Mutating a nanobody against an anti-sigma regulatory factor

A phenylalanine on one strand of the target offers a binder both an aromatic ring to lean against and a backbone to hydrogen bond with. The target is an anti-sigma regulatory factor (a Ser/Thr protein kinase) from Nonomuraea, and the binder is a nanobody. Every structure and binding change described here is a computational prediction, not an experimental observation.

Target sequence: MGLLKVDFDESCLVRTRHAVLACARAQGVTGERLGDFLSAVNECLVNAVEHGGGRGRLRLWREDGPEGGRLVCEIADDGDGIPVEVLKRESLPAASAPGGRGIWLMRRLSDEVVFLTGPAGTTVRIALKLPAQAGAARTR

Starting nanobody: QLQLVESGGGLVQAGGSMRLSCAASGTTFYNFEGWHRQAPGKQRELVAKIYGKRTEYDDSVKGRFTISRDNTKNTVYLQMNSLKVEDTAVYYCAAVVIGKRVEDYWGQGTQVTVSS

Predicted structure:
Amino acid sequence: MGLLKVDFDESCLVRTRHAVLACARAQGVTGERLGDFLSAVNECLVNAVEHGGGRGRLRLWREDGPEGGRLVCEIADDGDGIPVEVLKRESLPAASAPGGRGIWLMRRLSDEVVFLTGPAGTTVRIALKLPAQAGAARTR
Amino acid sequence: QLQLVESGGGLVQAGGSMRLSCAASGTTFYNFEGWHRQAPGKQRELVAKIYGKRTEYDDSVKGRFTISRDNTKNTVYLQMNSLKVEDTAVYYCAAVVIGKRVEDYWGQGTQVTVSS
């Protein structure tokens, strides 16, 4: 179930992204869906570094169910937390506005996303629905 | 799915006190928004908000009502002191799940009746 657990800061963003890539490919994620997932994860990592106190924790795991699996990435920081009112804006920020598009991208590029925010930091959970697998029988 | 369950309402005489509870279950990814109330024939109105350590109150309840939170029980409370007849309403707690879309959740409500 657990695929990756990383404490990260700005110095290890590249290594962290590469580790997530390797795990997602091992789960059979390819093409545009892999690119979208990594882009969403990258926005979460950047958000933790730039707005979440400079460091965070990433967990990646697979959940299995009758309709197939889900790849889940959870990224948590210990910063001041993204204000709830910022997270409640669903629309794309104006092009002239500084920053702010990362949250919109997380929503756009993920199959599932949820946010938990407060004075102890922000946690983002992103999920990607995996294609139906032939199961262990096809790997024999 | 997030579920909110209010409890603690009932009948109380003016000047009395009452404590409402709102327990959340089903998911841990939500933010409590606070308490609202709806008197007969009126629109639902905000009573008290909570976001982390910040609290906000409607002017009509400031100094009498206190919102608080117990994260270990996933529960938000509304302590109501010096109750007045005009506080009579159904009290609802609210929370939000912030995902791809913002989804508001409400409890079923608990009746508070203040008799003179």
């Amino acid at each position: 179930m657990g695929l990756l657990k990383v404490d990260f800061d700005e110095s290890c963003l590249v290594r962290t992204r590469h580790a997530v890539l390797a795990c997602a490919r091992a789960q059979g994620v390819t093409g545009e869906r892999l690119g979208d997932f990594l882009s969403a994860v990258n926005e979460c990592l950047v958000n933790a570094v730039e707005h979440g106190g400079g460091r965070g924790r990433l967990r990646l795991w697979r959940e299995d169910g009758p309709e197939g699996g889900r790849l889940v990435c959870e990224i948590a920081d210990d910063g001041d937390g993204i204000p709830v009112e910022v997270l409640k804006r669903e629309s794309l920020p104006a092009a002239s506005a500084p920053g702010g598009r990362g949250i919109w991208l997380m929503r756009r590029l993920s199959d599932e996303v949820v946010f938990l925010t407060g004075p102890a930091g922000t946690t983002v959970r992103i999920a990607l629905k995996l294609p139906a697998q032939a199961g262990a029988a096809r790997t024999r | 799915q997030l579920q909110l369950v209010e409890s603690g309402g009932g009948l109380v005489q003016a000047g009395g006190s009452m404590r409402l509870s709102c327990a959340a279950s089903g998911t841990t990814f939500y933010n409590f928004e606070g308490w609202h109330r709806q008197a007969p024939g009126k629109q639902r109105e905000l009573v008290a908000k909570i976001y982390g350590k910040r609290t906000e109150y409607d002017d009509s309840v400031k100094g009498r009502f206190t919102i608080s939170r117990d994260n270990t029980k996933n529960t938000v409370y509304l302590q109501m002191n010096s109750l007045k007849v005009e506080d009579t309403a159904v009290y609802y707690c609210a929370a939000v799940v912030i995902g791809k879309r913002v989804e508001d959740y409400w409890g079923q409500g608990t009746q508070v009746t203040v008799s003179s």

Numbering runs sequentially along each chain, not by an antibody scheme. That phenylalanine is F115, and the nanobody's I98 in CDR3 sits against it. Nearby, a target helix presents V84, E85, L87 and K88. Each mutant is built on and compared with the best design so far, called the template.

What happens with N31Y and Y51A together? In CDR1, N31 hydrogen bonds to the backbone of target T117, while Y51 in CDR2 rests against target V84. The pair is predicted to be damaging, and the mutant cannot be placed reliably on the target. Either lost contact could be responsible.

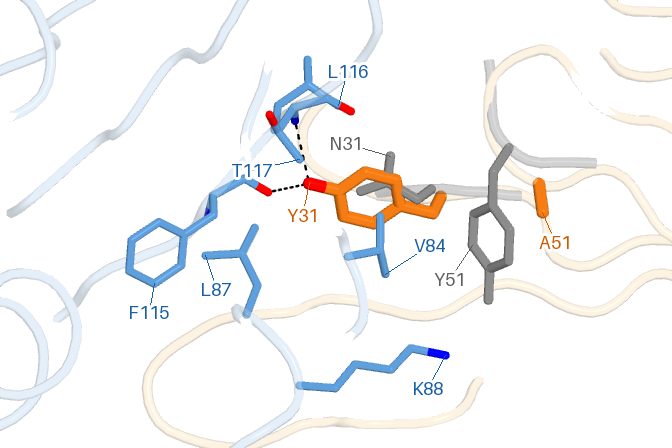
N31Y and Y51A near target V84, F115 and T117, with old side chains in gray, new ones in orange and target residues in blue. Here and below, any dashes link polar atoms that lie close in one sampled model; the description keeps to bonds found in a majority of the models.

How do Y30F and R101T fare? Y30 in CDR1 only grazes target L116, whereas R101 in CDR3 forms a salt bridge with target E90. The mutations are predicted to be tolerated, with no real change, so the template stays. F30 remains peripheral and T101 hardly reaches E90, suggesting that the salt bridge is dispensable. Elsewhere, nanobody F29 gains contact with target F115 and Y51 leaves target V84.

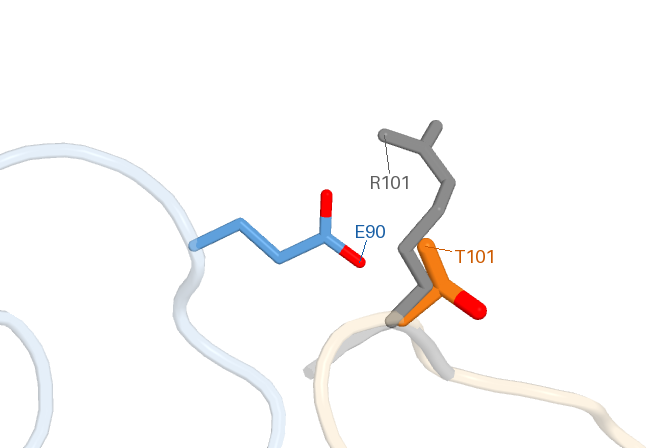
R101T beside target E90.

What does G99L do? This CDR3 glycine hydrogen bonds through its backbone to target R107. Leucine is predicted to be damaging, and no dependable bound structure emerges. Its side chain may be too large for this part of the loop.

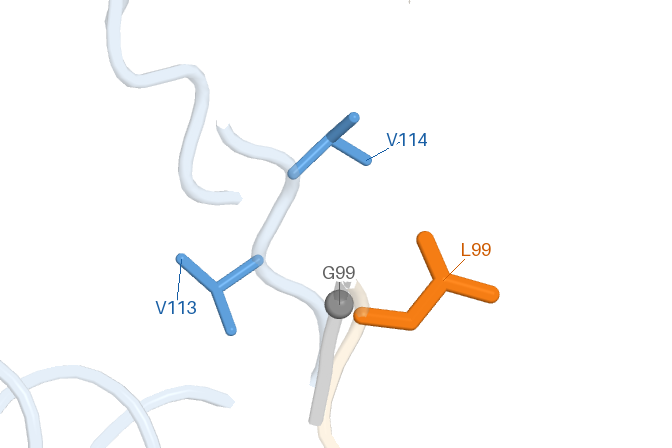
G99L near target V113 and V114.

What about Y51M with K100Y? Y51 touches target V84, and K100 in CDR3 hydrogen bonds to the backbone of target R107 and S110. The prediction is that the pair is damaging, with the binding geometry unresolved. Lysine's amine suits the backbone oxygens exposed at a helix end, and tyrosine may be a poor substitute, though Y51M could also contribute.

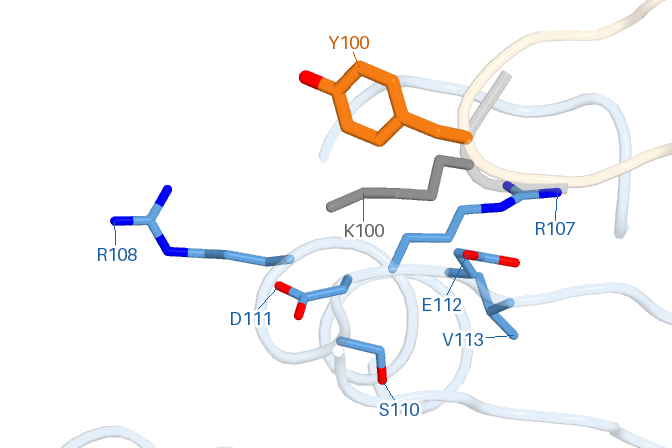
K100Y near target R107, R108 and S110.

How does the interface respond to E33D and R101I? Both old residues make salt bridges, E33 in CDR1 with target K88 and R101 with target E90. This combination is predicted to be damaging and yields no trustworthy complex. Since an earlier mutant gave up R101 at no net cost, suspicion falls on aspartate's shorter reach, but isoleucine cannot be cleared.

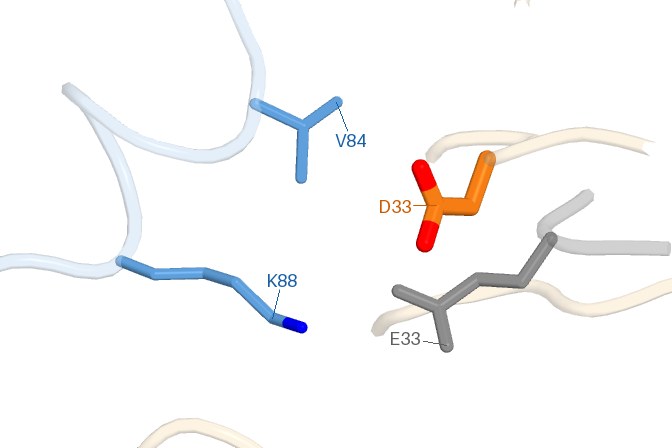
E33D near target V84 and K88.

What comes of F29W and Y51N? F29 in CDR1 lies across target strand residues V114, L116, T123 and R125, while Y51 meets V84 on the helix. The pair is predicted to be advantageous and becomes the template.

W29 keeps the old contacts and adds target F115. N51 nestles against target P83 and hydrogen bonds to E85 and the V84 backbone. Nanobody K53 also gains a salt bridge with target D80, and V96 meets target K88. A broader ring probably covers the strands better, while a small amide suits the polar groups at the start of the helix. Their separate contributions are unknown.

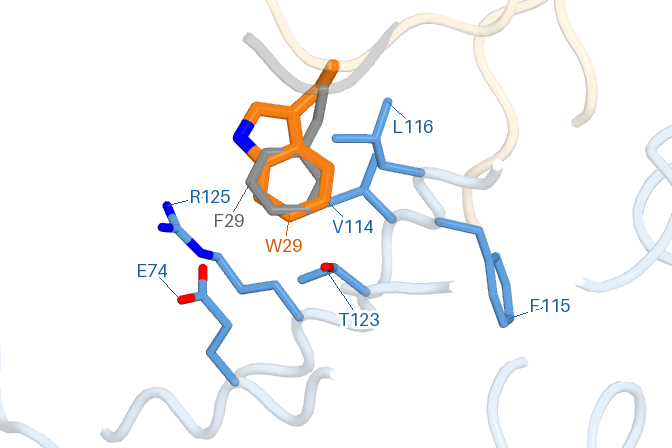
F29W among target V114, F115, L116, T123 and R125.

What if W29F is combined with R101E? W29 spans the strand patch, while R101 now only brushes target E90. The result is predicted to be severely damaging. F29 loses target F115, nanobody K53 stops resting against target D80, and E101 stays marginal. Reduced ring coverage is a plausible cause, although the new glutamate could also repel E90 from a distance.

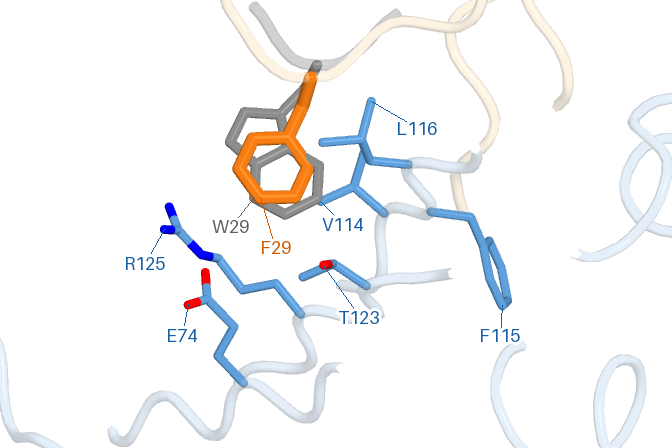
W29F among target V114, F115, L116, T123 and R125.

Does K49R make a difference? K49 in CDR2 forms a salt bridge with target E85. Arginine is predicted to be tolerated but no better, and the template keeps lysine. R49 makes the same bridge, so either positive side chain seems to serve.

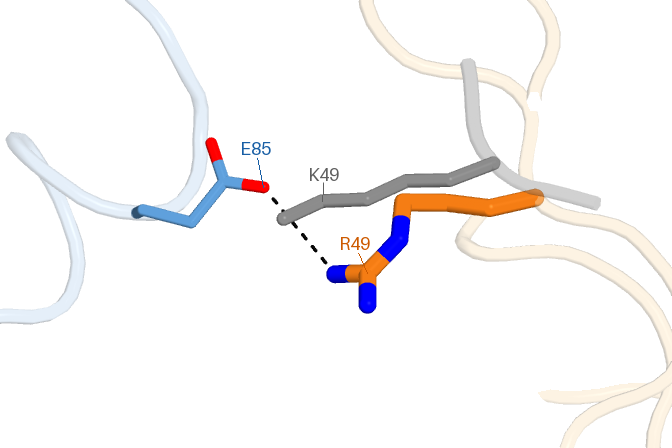
K49R beside target E85.

Where do E33Y and K100I lead? E33 touches target V84 and pairs with K88, while K100 bonds to the backbone of target R107 and S110 and lies against V113. Together the mutations are predicted to be highly damaging, leaving the nanobody's position uncertain. Tyrosine lacks the negative charge and isoleucine has no side-chain hydrogen bond donor, so either may remove a polar anchor.

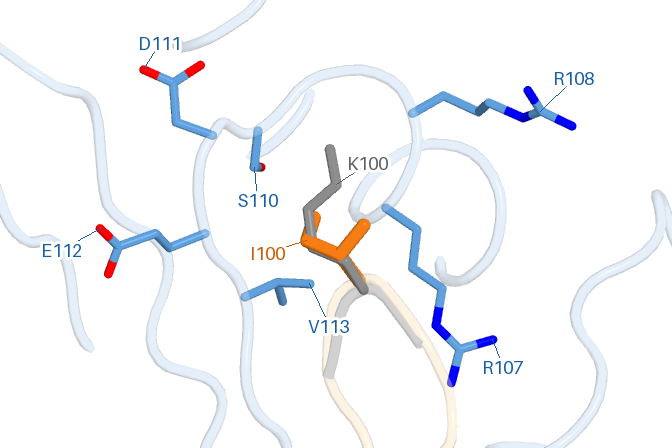
K100I near target R107, S110 and V113.

How do G99T and D104E work out in CDR3? The G99 backbone bonds to target R107, and D104 has a salt bridge with target K88. These mutations are predicted to be advantageous, and both enter the template. T99 preserves the backbone bond and adds contact with target V114, while E104 keeps the bridge. Compact threonine may fit where leucine did not, though glutamate's extra reach could also help.

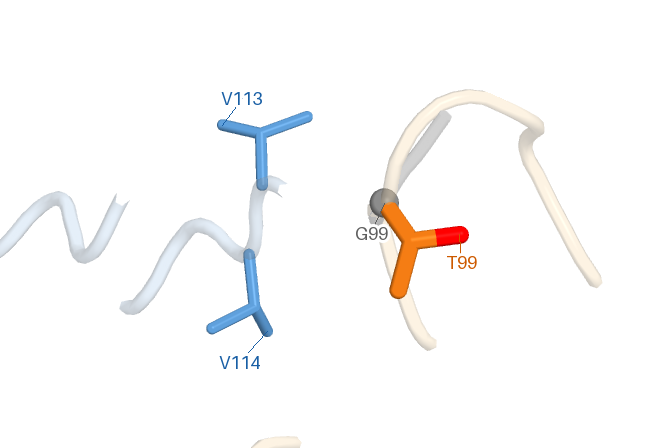
G99T near target V113 and V114.

What do W29F and R101E do on this updated template? W29 still covers the strands, and R101 is still at the fringe of target E90. The pair is again predicted to be severely damaging. This time F29 loses both target F115 and T123, while E101 makes little contact. That fits a need for the larger ring, but the charge reversal remains an alternative explanation.

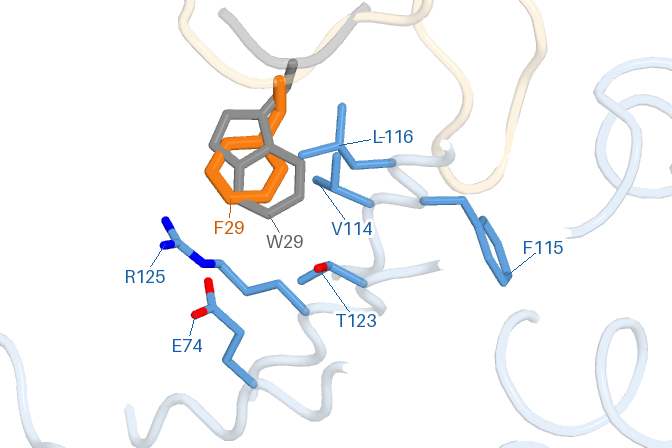
W29F with target V114, F115, L116, T123 and R125.

And W29Y by itself? The tryptophan contacts target V114, F115, L116, T123 and R125. Tyrosine is predicted to be damaging. It gains a hydrogen bond to R125 but gives up F115 and T123. With no second mutation involved, this is the clearest sign that broad coverage matters more here than an added polar bond.

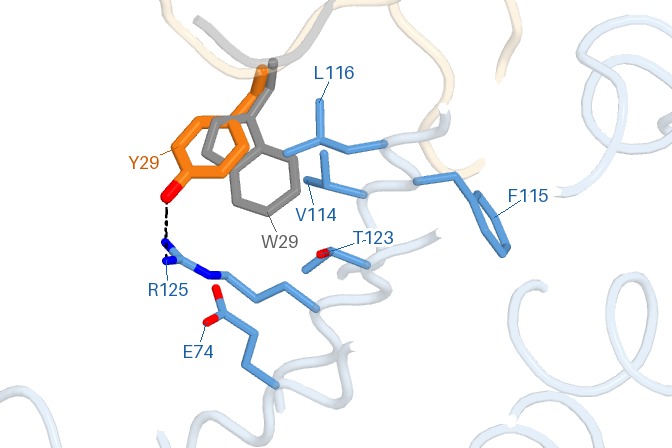
W29Y among target V114, F115, L116, T123 and R125.

What is the effect of N31R? In this template, N31 hydrogen bonds to the backbone of target F115 and T117. On its own, the mutation is predicted to be very damaging, and no convincing bound arrangement is found. Asparagine's short amide probably matches the strand backbone in a way that long, charged arginine cannot.

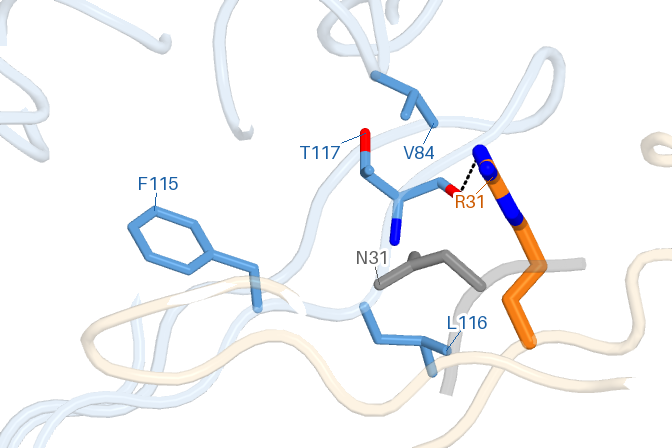
N31R near target F115, L116 and T117.

How about E33R with I98T? E33 meets target V84 and K88, while I98 lies against target L87 and F115 and bonds backbone to backbone with F115. Heavy damage is predicted, with no reliable structure to inspect. Arginine would put a positive charge beside K88, and threonine would bring a hydroxyl into a greasy patch. Either could be costly.

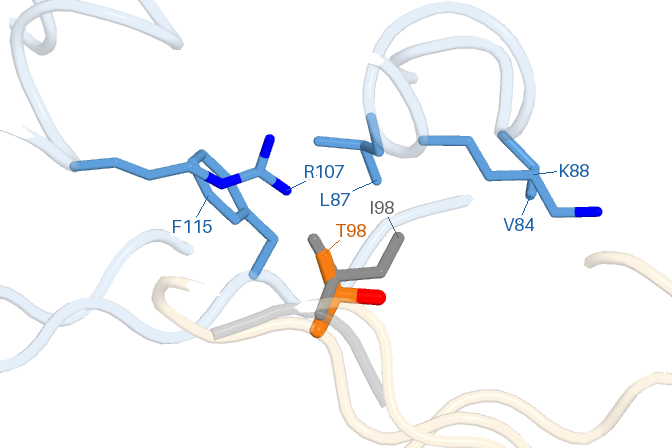
I98T near target L87 and F115.

What follows from N31L and K53M? N31 bonds to the target strand's backbone, and K53 in CDR2 leans on target P119. This mutant's changes are predicted to be strongly damaging, and its contacts cannot be assigned. Leucine is close to asparagine in size but its side chain cannot hydrogen bond, which may explain the loss, although K53M is never tested alone.

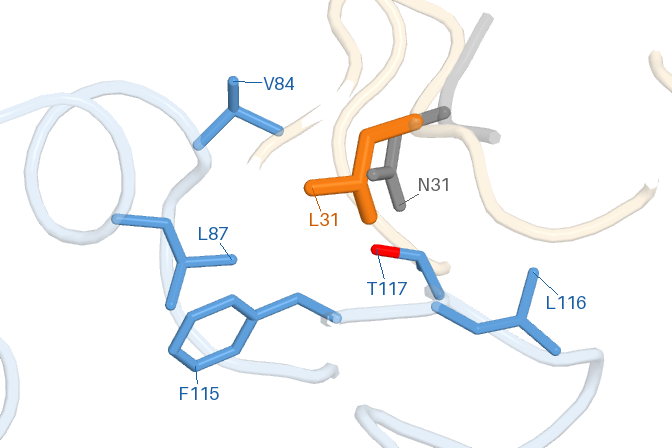
N31L near target F115, L116 and T117.

What does I98V bring? I98 contacts target L87 and F115 and pairs with the F115 backbone. The mutation is predicted to be advantageous and joins the template. V98 keeps the same contacts, so they do not explain the gain. Elsewhere, nanobody E33 settles against target K88 and the K100 backbone gains a bond to target R107, although nanobody E56 comes near the like-charged target E85. The smaller side chain may let the loop seat more comfortably.

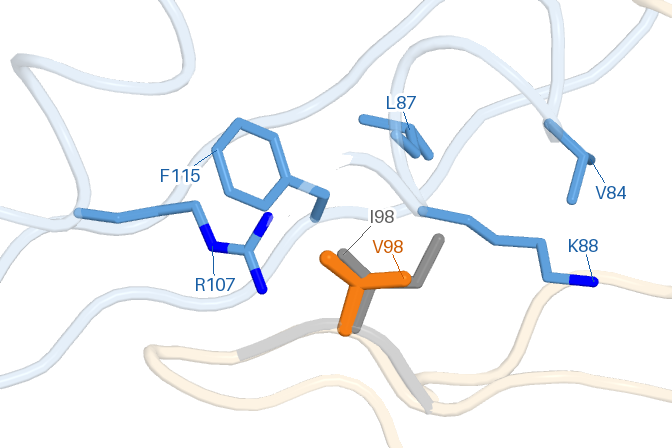
I98V near target L87, K88, R107 and F115.

What happens with G52Y and E104K? G52 in CDR2 skims target D80, G81, I82, G118 and P119, and E104 now makes only glancing contact with target K88. The pair is predicted to be damaging. Y52 meets target P83, but K104 puts a positive charge near K88, and the backbone bond from nanobody K100 to target R107 disappears. Repulsion is a likely factor, though replacing glycine may also strain CDR2.

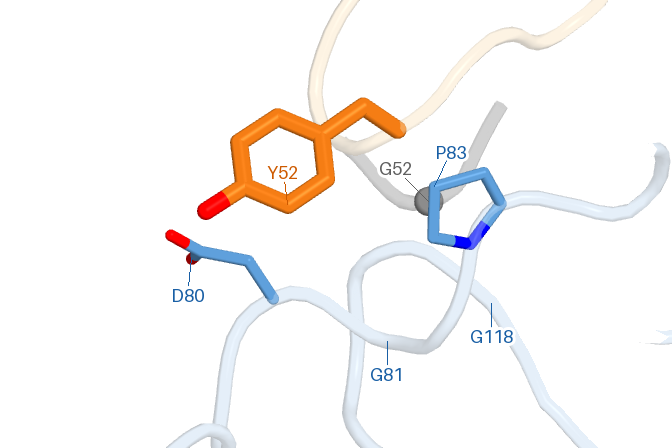
G52Y near target D80, G81, P83 and G118.

The best design overall carries F29W, Y51N, I98V, G99T and D104E. It is predicted to bind far better than the starting nanobody, with moderate confidence in the modelled interface.

Final nanobody: QLQLVESGGGLVQAGGSMRLSCAASGTTWYNFEGWHRQAPGKQRELVAKINGKRTEYDDSVKGRFTISRDNTKNTVYLQMNSLKVEDTAVYYCAAVVVTKRVEEYWGQGTQVTVSS

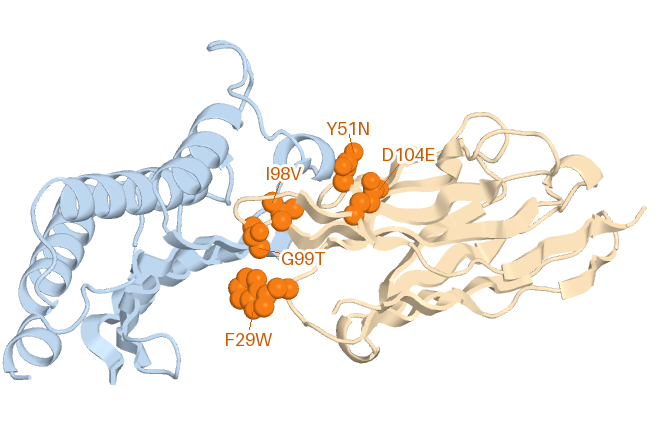
The final complex, with the target in pale blue, the nanobody in pale orange and side chains that differ from the start as orange spheres.

Along the target strand around F115, the predictions favor a broad tryptophan at nanobody position 29 and an asparagine at 31 to bond with the backbone. In CDR3, they favor a compact hydrophobic valine at 98 against target L87 and F115. Threonine at 99 and lysine at 100 appear to suit the surface around target V114, R107 and S110, though that evidence comes from paired mutations.

Along the target helix, the favored design is polar and complementary in charge. Nanobody glutamates at 33 and, more loosely, 104 face target K88, lysine or arginine at 49 faces target E85, and asparagine at 51 bonds to the start of the helix. The predictions argue against a smaller ring at 29, arginine at 31 and leucine at 99. Less directly, they also caution against other replacements of N31, giving up E33 or K100, and placing positive charge beside the target's K88.